# Antibody substitutions against archaeal ribosomal protein eS24

The surface covered by the binder lay on the archaeal small ribosomal subunit protein eS24. It comprised a face of β-strands, rich in charged side chains, and the adjoining loops.

Target sequence: MEIEVVSERNNPLLRRVELRIRVEHKGKKTPTRDEVREAIAKIKKVQKDRVIVDYLHSEFGWGVSRGYVKIYDTKKDALEIEEEHILIRNGLIEKKEG

Starting antibody Fv: VH: QVQLVQSGAEVKKPGSSVKVSCKASGGPINRSLLSWVRQAPGQGLEWMGWIIPKRGLPNYAQKFQGRVIITADESSNTAYMELNSLKSEDTAVYYCAKDGDYNPKDRYYYGYLYLEIWGQGTMVTVSS VL: DIVLTQTPLSLPVSLGDQASISCRSSQSLDEYDEDELLHWYLQKPGQSPKLLIYKVSNRASGVPDRFSGSGSGTDFTLKISRVEAEDLGVYFCSQEDNDPRLTFGAGTKLELK

Predicted starting complex, target first:
């Protein structure tokens, strides 16, 4: 897959950088959140546990996806600020059993 | 809604400093970025910087870097802007302004600088 | 640094006229899958600025529907469909960069002929 960072915005109030990305995965299934987190971590030269995929969804069927990615200043910031269901989807915390 | 009330007009000599206060009422000051904007007589608006009041972390416009100090005191619900080494060109009305408060249900609203709430302005006159 | 150029600097009108004010940015504000962060303010004589339009086309609370914003990329427009006396004053566009940092246009004075 190939990832293009389309825009990047600093959010100092929430101690994070916000990315809009375009993922080309022509002839392949939509990549997982974890695969995208790993790729973005490499591109931005940051620890993977600072990288949160908010959403990732396909356009025009298959081959291209849009994503919204948050990179927190630290893992602690992500755990304090980010919503629980987003943290669970990104594997930073486990879902509590009720 | 939060309301911003600023300190009164000041007359200063060149080379001195001024410190303008901005007190919030009707809500806490620390739920959004707070900016300072100035306007010289007959001129346009000029952004000076913002602060994250909860963290005490400012960001300054390049033009004012080294001369401006923006602070916030959560206990008094007040922000301050100090401008040092005053020149006649610093004669202006100084405004504090902020966007609307952080809403936990509106995650897309954070960190934008469309200034919804403005103080009444503080005239600072620098003359010999 | 992004520079915002407003035209005209002065716009004489009669009450009831349509008015159109341009704001041009030195760089495109068009971001893939993002809102363009171009805003408009009105400052009436002796008053603080008041937010009119945020993110190109969204009216702030209490702003009449005779105000509309449009544009994309480098070219943005504020329109007033029927100018009223309370609309007289100076209009400023502003933009946010990705830091964020704020810049303003020089202003357009809407005044009676």

Every verdict on binding came from a predicted interface, so structures and outcomes alike were computed, not measured. Binder residues carry the prefix H: (heavy) or L: (light), and target residues carry none. Numbering is sequential along each chain.

## Mutant 1: H:Y110D

The H:Y110D variant showed poorer predicted binding than the start. A small acid replaced an aromatic ring in CDR-H3, but neither design had a reliable pose, so contacts could not explain the decline.

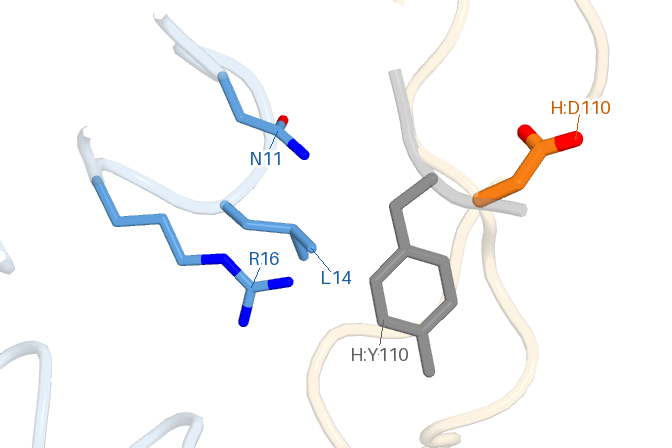
H:Y110D with target Asn11, Leu14 and Arg16, showing the old side chain in gray, the new in orange and target residues in blue. Each close-up shows one of several predicted models, with close polar atoms joined by dashes; the text goes by what most predictions agree on, which may be fewer bonds.

## Mutant 2: H:Y112D, L:D33E, L:D97I

Versus the start, this combination was predicted to bind worse. It added an acid to CDR-H3, lengthened one in CDR-L1 and made a CDR-L3 position hydrophobic. Placement on the target stayed uncertain.

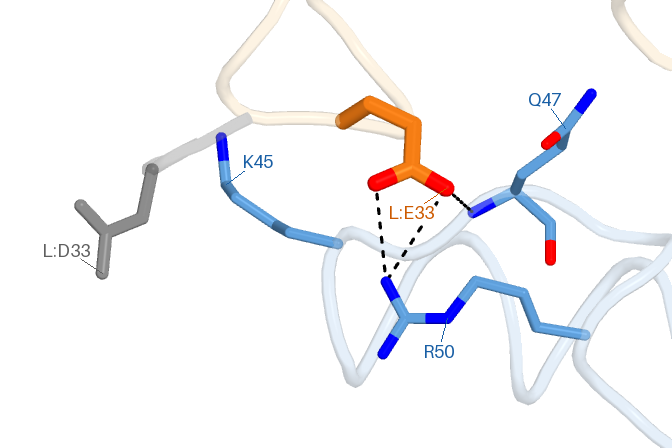
L:D33E with target Lys45, Gln47 and Arg50, the old binder overlaid on the new pose.

## Mutant 3: H:R107S

Relative to the start, H:R107S weakened the modelled association. Serine removed a long, positive side chain from CDR-H3, whose partners could not be identified in these models.

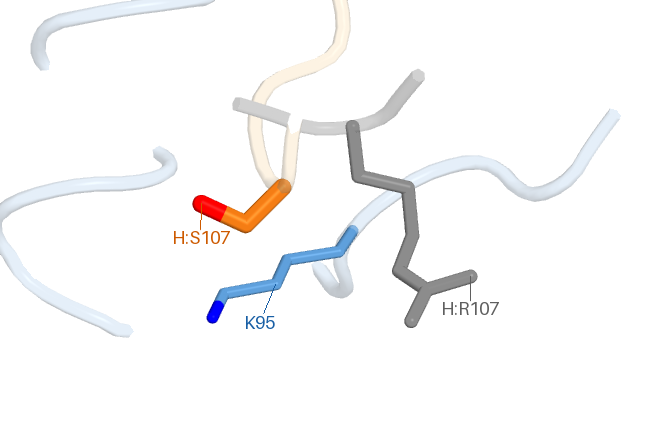
H:R107S with target Lys95, the old binder overlaid on the new pose.

## Mutant 4: H:S32W, H:R55E, L:N98Q, L:P100Y

This variant showed poorer computed binding than the start. It enlarged a CDR-H1 residue, reversed a CDR-H2 charge, and lengthened an amide and replaced a proline in CDR-L3. No dependable contacts emerged.

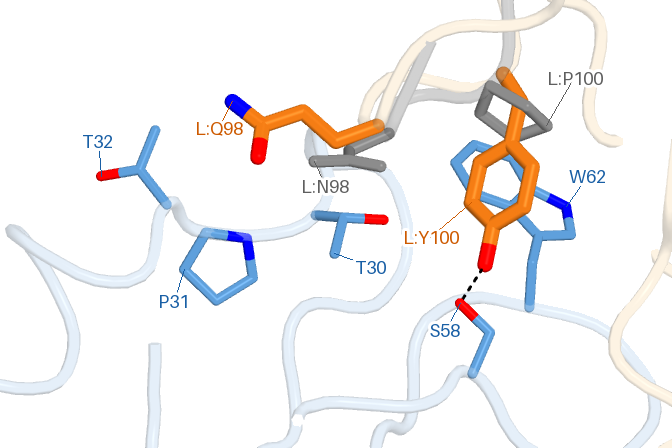
L:P100Y and L:N98Q with target Thr30, Pro31 and Trp62, the old binder overlaid on the new pose.

## Mutant 5: L:D97A, L:N98L, L:D99G

Versus the start, these substitutions were expected to bind worse. Three consecutive CDR-L3 positions lost their polar side chains, two of them acidic, and the pose remained unresolved.

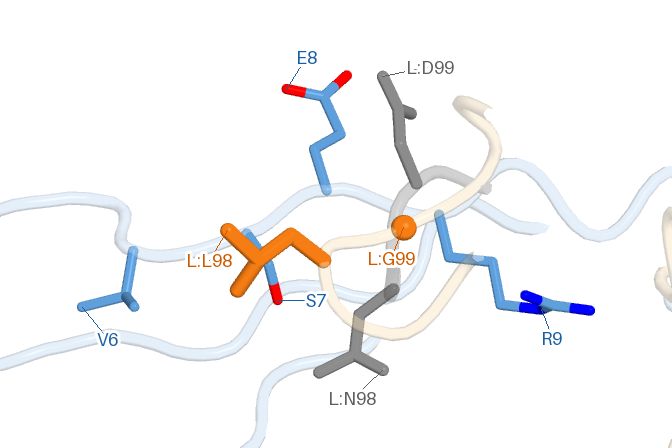
L:N98L and L:D99G with target Val6 through Arg9, the old binder overlaid on the new pose.

## Mutant 6: L:P100E

Relative to the start, L:P100E weakened the predicted association. Losing proline may have loosened CDR-L3, here and in mutant 4, though no trustworthy structure supported that inference.

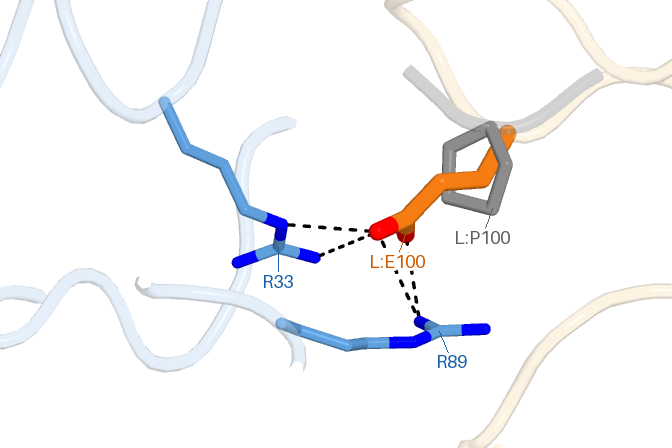
L:P100E with target Arg33 and Arg89, the old binder overlaid on the new pose.

## Mutant 7: H:Y110D, H:Y112D, L:Y32S, L:D97E

This variant showed poorer modelled binding than the start, which remained the best design so far. CDR-H3 and CDR-L1 gave up three tyrosines, and a CDR-L3 acid grew longer. The pose was again too uncertain to interpret.

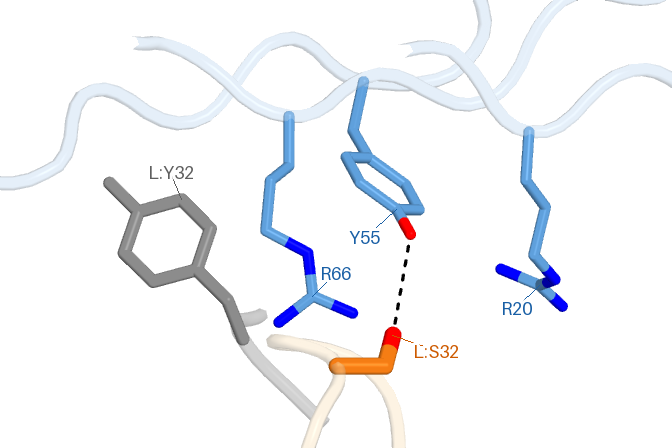
L:Y32S with target Arg20, Tyr55 and Arg66, the old binder overlaid on the new pose.

## Mutant 8: L:D99N

Versus the start, L:D99N was predicted to bind better, and it was carried forward. A credible pose appeared for the first time, with the backbone of L:Asn99 in CDR-L3 hydrogen-bonded to target Asn10. Its neighbour L:Asn98 lay along the same target strand, bonding to the backbones of Glu8 and Asn10 and resting against Arg9.

Asparagine keeps roughly the shape of aspartate without the charge, which may have eased the loop's approach to the strand. A backbone bond alone could not explain the side-chain preference.

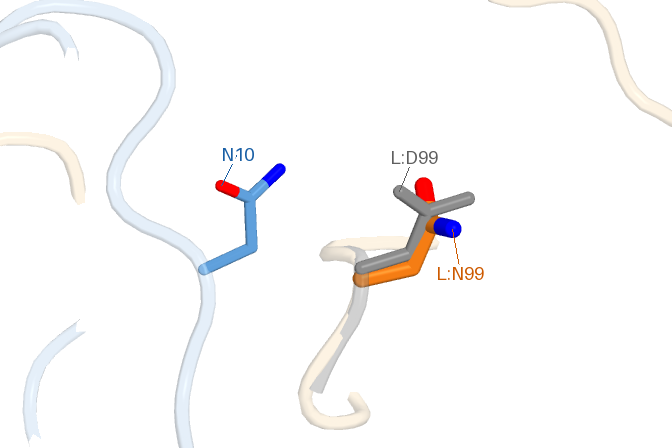
L:D99N with target Asn10.

## Mutant 9: H:Y102F, H:Y110W, L:N98D, L:N99I

Relative to mutant 8, this set greatly weakened the computed association, and the defined pose disappeared. Previously, H:Tyr102 had covered target Leu13 and Leu14, the H:Tyr110 backbone had bonded to Asn11, and both CDR-L3 asparagines had held Asn10. An acid and a branched hydrophobe may have suited that polar strand poorly, but the aromatic exchanges could also have contributed.

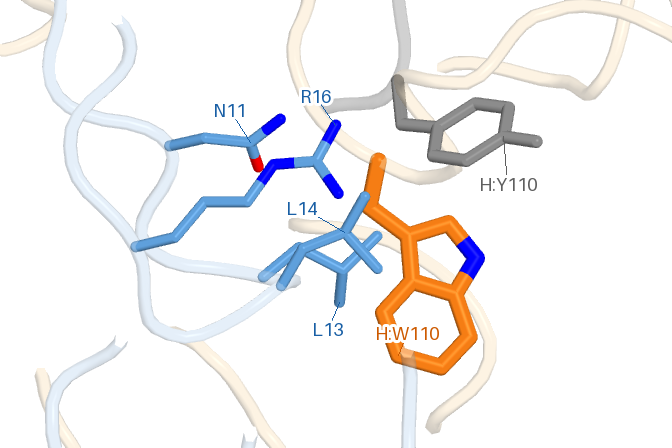
H:Y110W with target Asn11, Leu13, Leu14 and Arg16, the variant overlaid on the earlier pose.

## Mutant 10: H:R107H, L:D33W, L:L37E

This variant showed poorer predicted binding than mutant 8 and could not be placed reliably. H:Arg107 had formed a salt bridge with target Asp54 and a backbone hydrogen bond to Arg16. In CDR-L1, L:Asp33 had paired with target Arg66, while L:Leu37 had grazed Arg9. Neither tryptophan nor a mostly neutral histidine would preserve those salt bridges, a plausible cause of the decline.

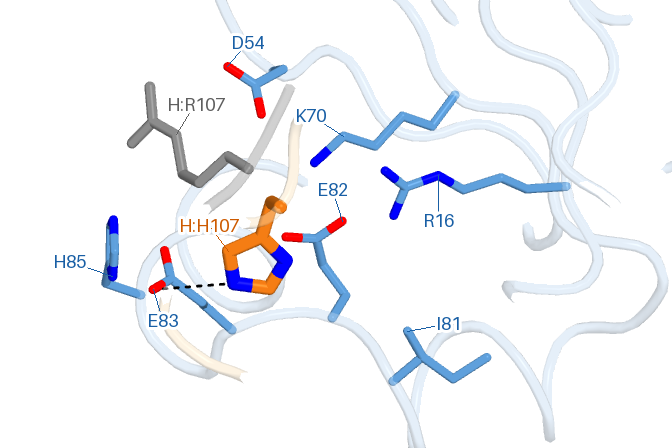
H:R107H with target Arg16, Asp54, Lys70 and Glu83.

## Mutant 11: H:K105R, H:Y108N, L:N98H

Versus mutant 8, this combination was predicted to bind about equally well, and it was not kept. L:His98 preserved the asparagine's strand contacts and added a hydrogen bond to target Arg9. In CDR-H3, H:Y108N traded packing against target Tyr55 and Tyr68 for a hydrogen bond to Lys70, while neither H:Lys105 nor H:Arg105 made lasting contact.

Elsewhere, H:Tyr110 gained packing against target Asn11 and L:Glu34 a salt bridge to Arg9, but L:Asp97 lost its backbone bond to Arg9. Gains and losses may have cancelled.

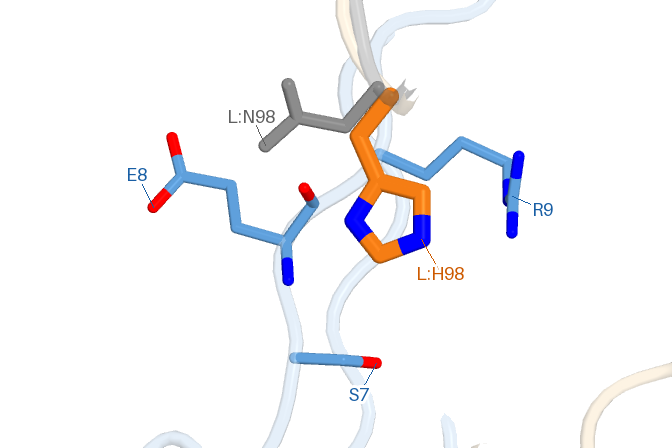
L:N98H with target Ser7, Glu8 and Arg9.

## Mutant 12: H:R107Y, H:Y110D, L:E34Y, L:P100I

Relative to mutant 8, these substitutions sharply weakened the modelled association, leaving no clear pose. Tyrosines replaced two salt-bridging residues, H:Arg107 opposite target Asp54 and L:Glu34 opposite Arg20. Also replaced were L:Pro100, which had lain against target Pro12, and H:Tyr110, bonded to Asn11. Their individual costs could not be separated.

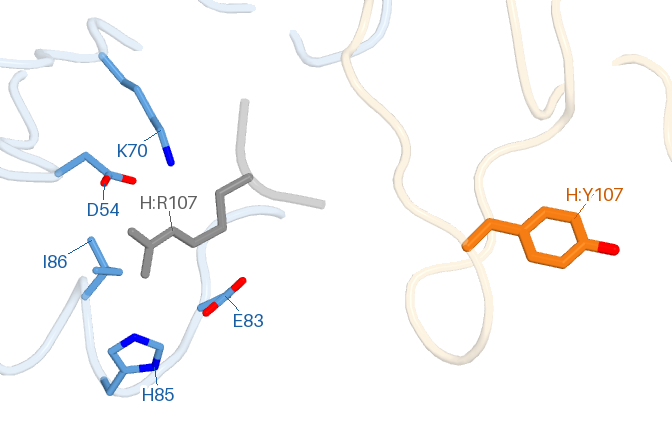
H:R107Y with target Asp54, Lys70 and Glu83, the variant overlaid on the earlier pose.

## Mutant 13: H:P104V, L:Y32D, L:D33H

This variant showed much poorer computed binding than mutant 8, and its placement became uncertain. L:Tyr32 had leaned on target Val6 and Arg66, with L:Asp33 neutralising that arginine. Losing both ring and salt bridge probably undermined CDR-L1. H:Pro104 had only brushed target Glu83, although replacing it could have reshaped CDR-H3.

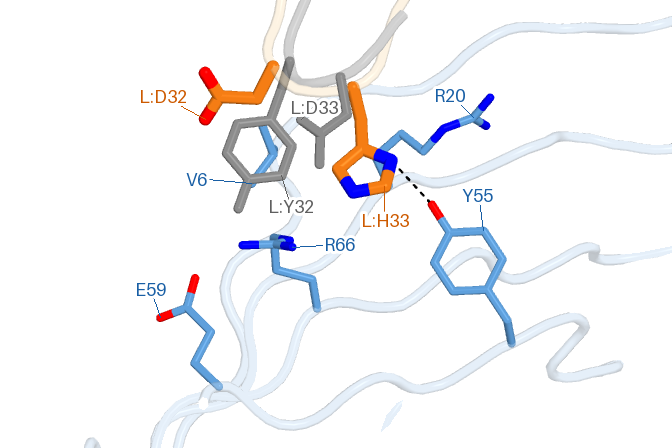
L:Y32D and L:D33H with target Val6, Arg20, Tyr55 and Arg66.

## Mutant 14: H:K105E, H:R107Y, L:L37Y, L:N99D

Versus mutant 8, this set was expected to bind far worse, and it yielded no settled pose. L:N99D undid the earlier improvement beside target Asn10, and H:R107Y removed the charge facing Asp54. Both were plausible causes, though the charge reversal at H:Lys105 and the added bulk near target Arg9 were not tested separately.

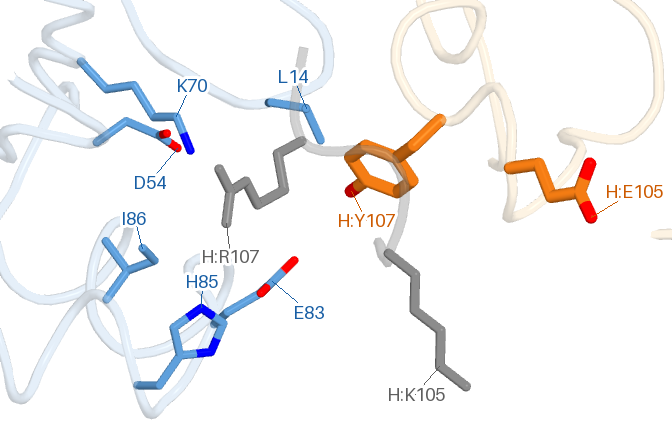
H:R107Y and H:K105E with target Leu14, Asp54 and Glu83, the variant overlaid on the earlier pose.

## Mutant 15: H:Y110D, L:E34G, L:L37R

Relative to mutant 8, this trio greatly strengthened the predicted association and became the best design so far. The pose shifted. H:Asp110 only skimmed target Asn11 and Glu18, without the tyrosine's backbone bond, and L:Gly34 gave up the salt bridge to Arg20. L:Arg37 lay more fully against target Arg9 than leucine had, despite their like charges. H:Tyr108 left target Tyr68, and L:Asp97 lost its backbone bond to Arg9.

These contacts, mostly losses, did not explain the gain. H:Y110D had featured in three poorer mutants, once alone, so either its effect depended on context or its companions outweighed it.

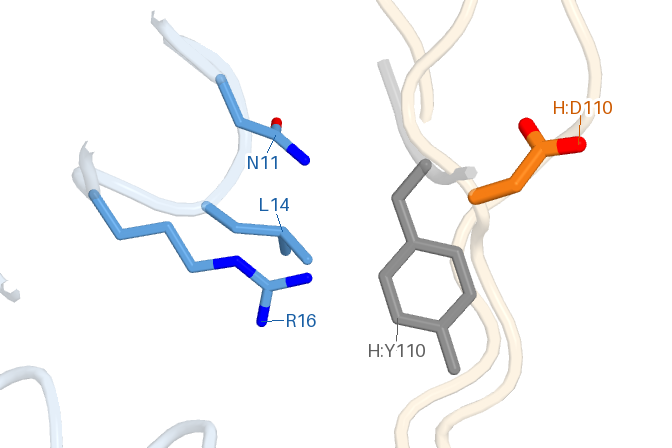
H:Y110D with target Asn11, Leu14 and Arg16.

## Mutant 16: H:L33Y, H:R55Y, H:D99A, H:Y109N

This variant showed better predicted binding than mutant 15 and was kept. In CDR-H1, H:Tyr33 reached target Pro12 as well as the Leu13 that leucine had touched. In CDR-H2, H:Tyr55 stayed against target Arg15 without arginine's repelling charge. In CDR-H3, H:Y109N surrendered contact with target Leu13 and Leu14, while H:Ala99, like the aspartate before it, had no steady partner.

The pose moved again, bringing H:Ile52 onto target Leu13 and H:Asp110 into a salt bridge with Arg16, though near acidic Glu18. Broader coverage of Pro12 and less repulsion at Arg15 may have helped, but no substitution was isolated.

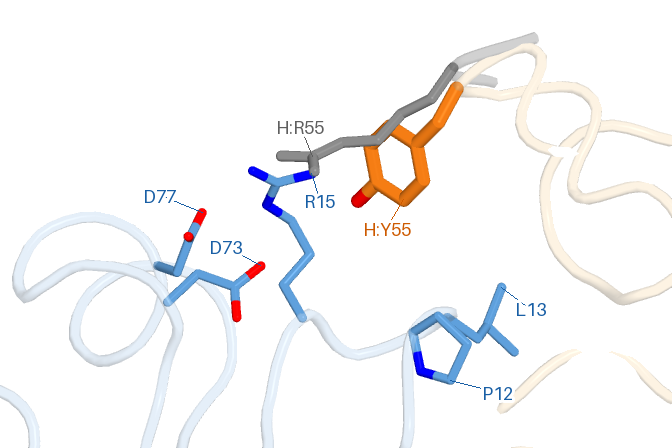
H:R55Y with target Pro12, Leu13 and Arg15.

## The final design and what eS24 wants

Mutant 16 was the best overall, with a confident modelled interface and far better predicted binding than the start. It combined L:D99N with all the substitutions of mutants 15 and 16.

Final sequence: VH: QVQLVQSGAEVKKPGSSVKVSCKASGGPINRSYLSWVRQAPGQGLEWMGWIIPKYGLPNYAQKFQGRVIITADESSNTAYMELNSLKSEDTAVYYCAKAGDYNPKDRYNDGYLYLEIWGQGTMVTVSS VL: DIVLTQTPLSLPVSLGDQASISCRSSQSLDEYDGDERLHWYLQKPGQSPKLLIYKVSNRASGVPDRFSGSGSGTDFTLKISRVEAEDLGVYFCSQEDNNPRLTFGAGTKLELK

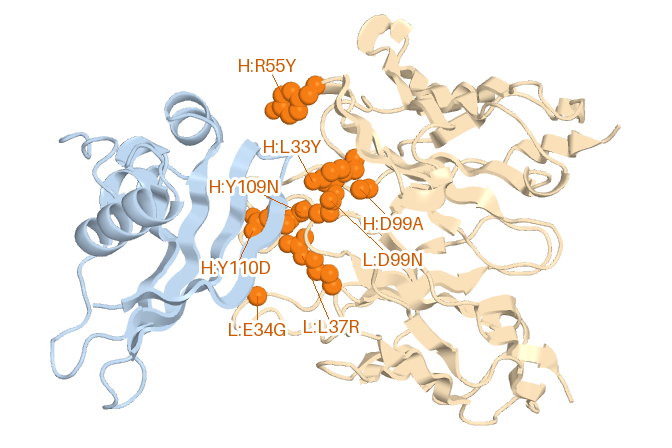
The whole final complex, with the target pale blue, the binder pale orange and side chains differing from the start as orange spheres.

The predictions favored aromatic and aliphatic cover for the target's hydrophobic Pro12–Leu14 loop, supplied by H:Tyr33, H:Trp50, H:Ile52, H:Tyr102 and L:Pro100, with uncharged H:Tyr55 against neighbouring Arg15. Along target Glu8–Asn10, they favored hydrogen bonding involving the backbone, with neutral, polar L:Asn98 and L:Asn99. Only L:D99N was shown to help on its own, and L:N98H appeared tolerable in combination.

On the charged strand face, the models favored a ring flanked by salt bridges. L:Tyr32 spanned target Val6, Arg20, Arg22 and Arg66. L:Glu31 paired with target Arg9, L:Asp33 with Arg66, H:Asp110 with Arg16 and L:Arg37 with Glu18.

The predictions argued against restoring L:Asp99, replacing L:Pro100 and, on evidence from combined substitutions only, discarding L:Tyr32 or L:Asp33. Every mutant that replaced H:Arg107 also fared worse, although that residue was not among the final contacts. Extra acids were not generally favored, despite the target's many arginines: their value appeared to depend on the pose and the surrounding residues.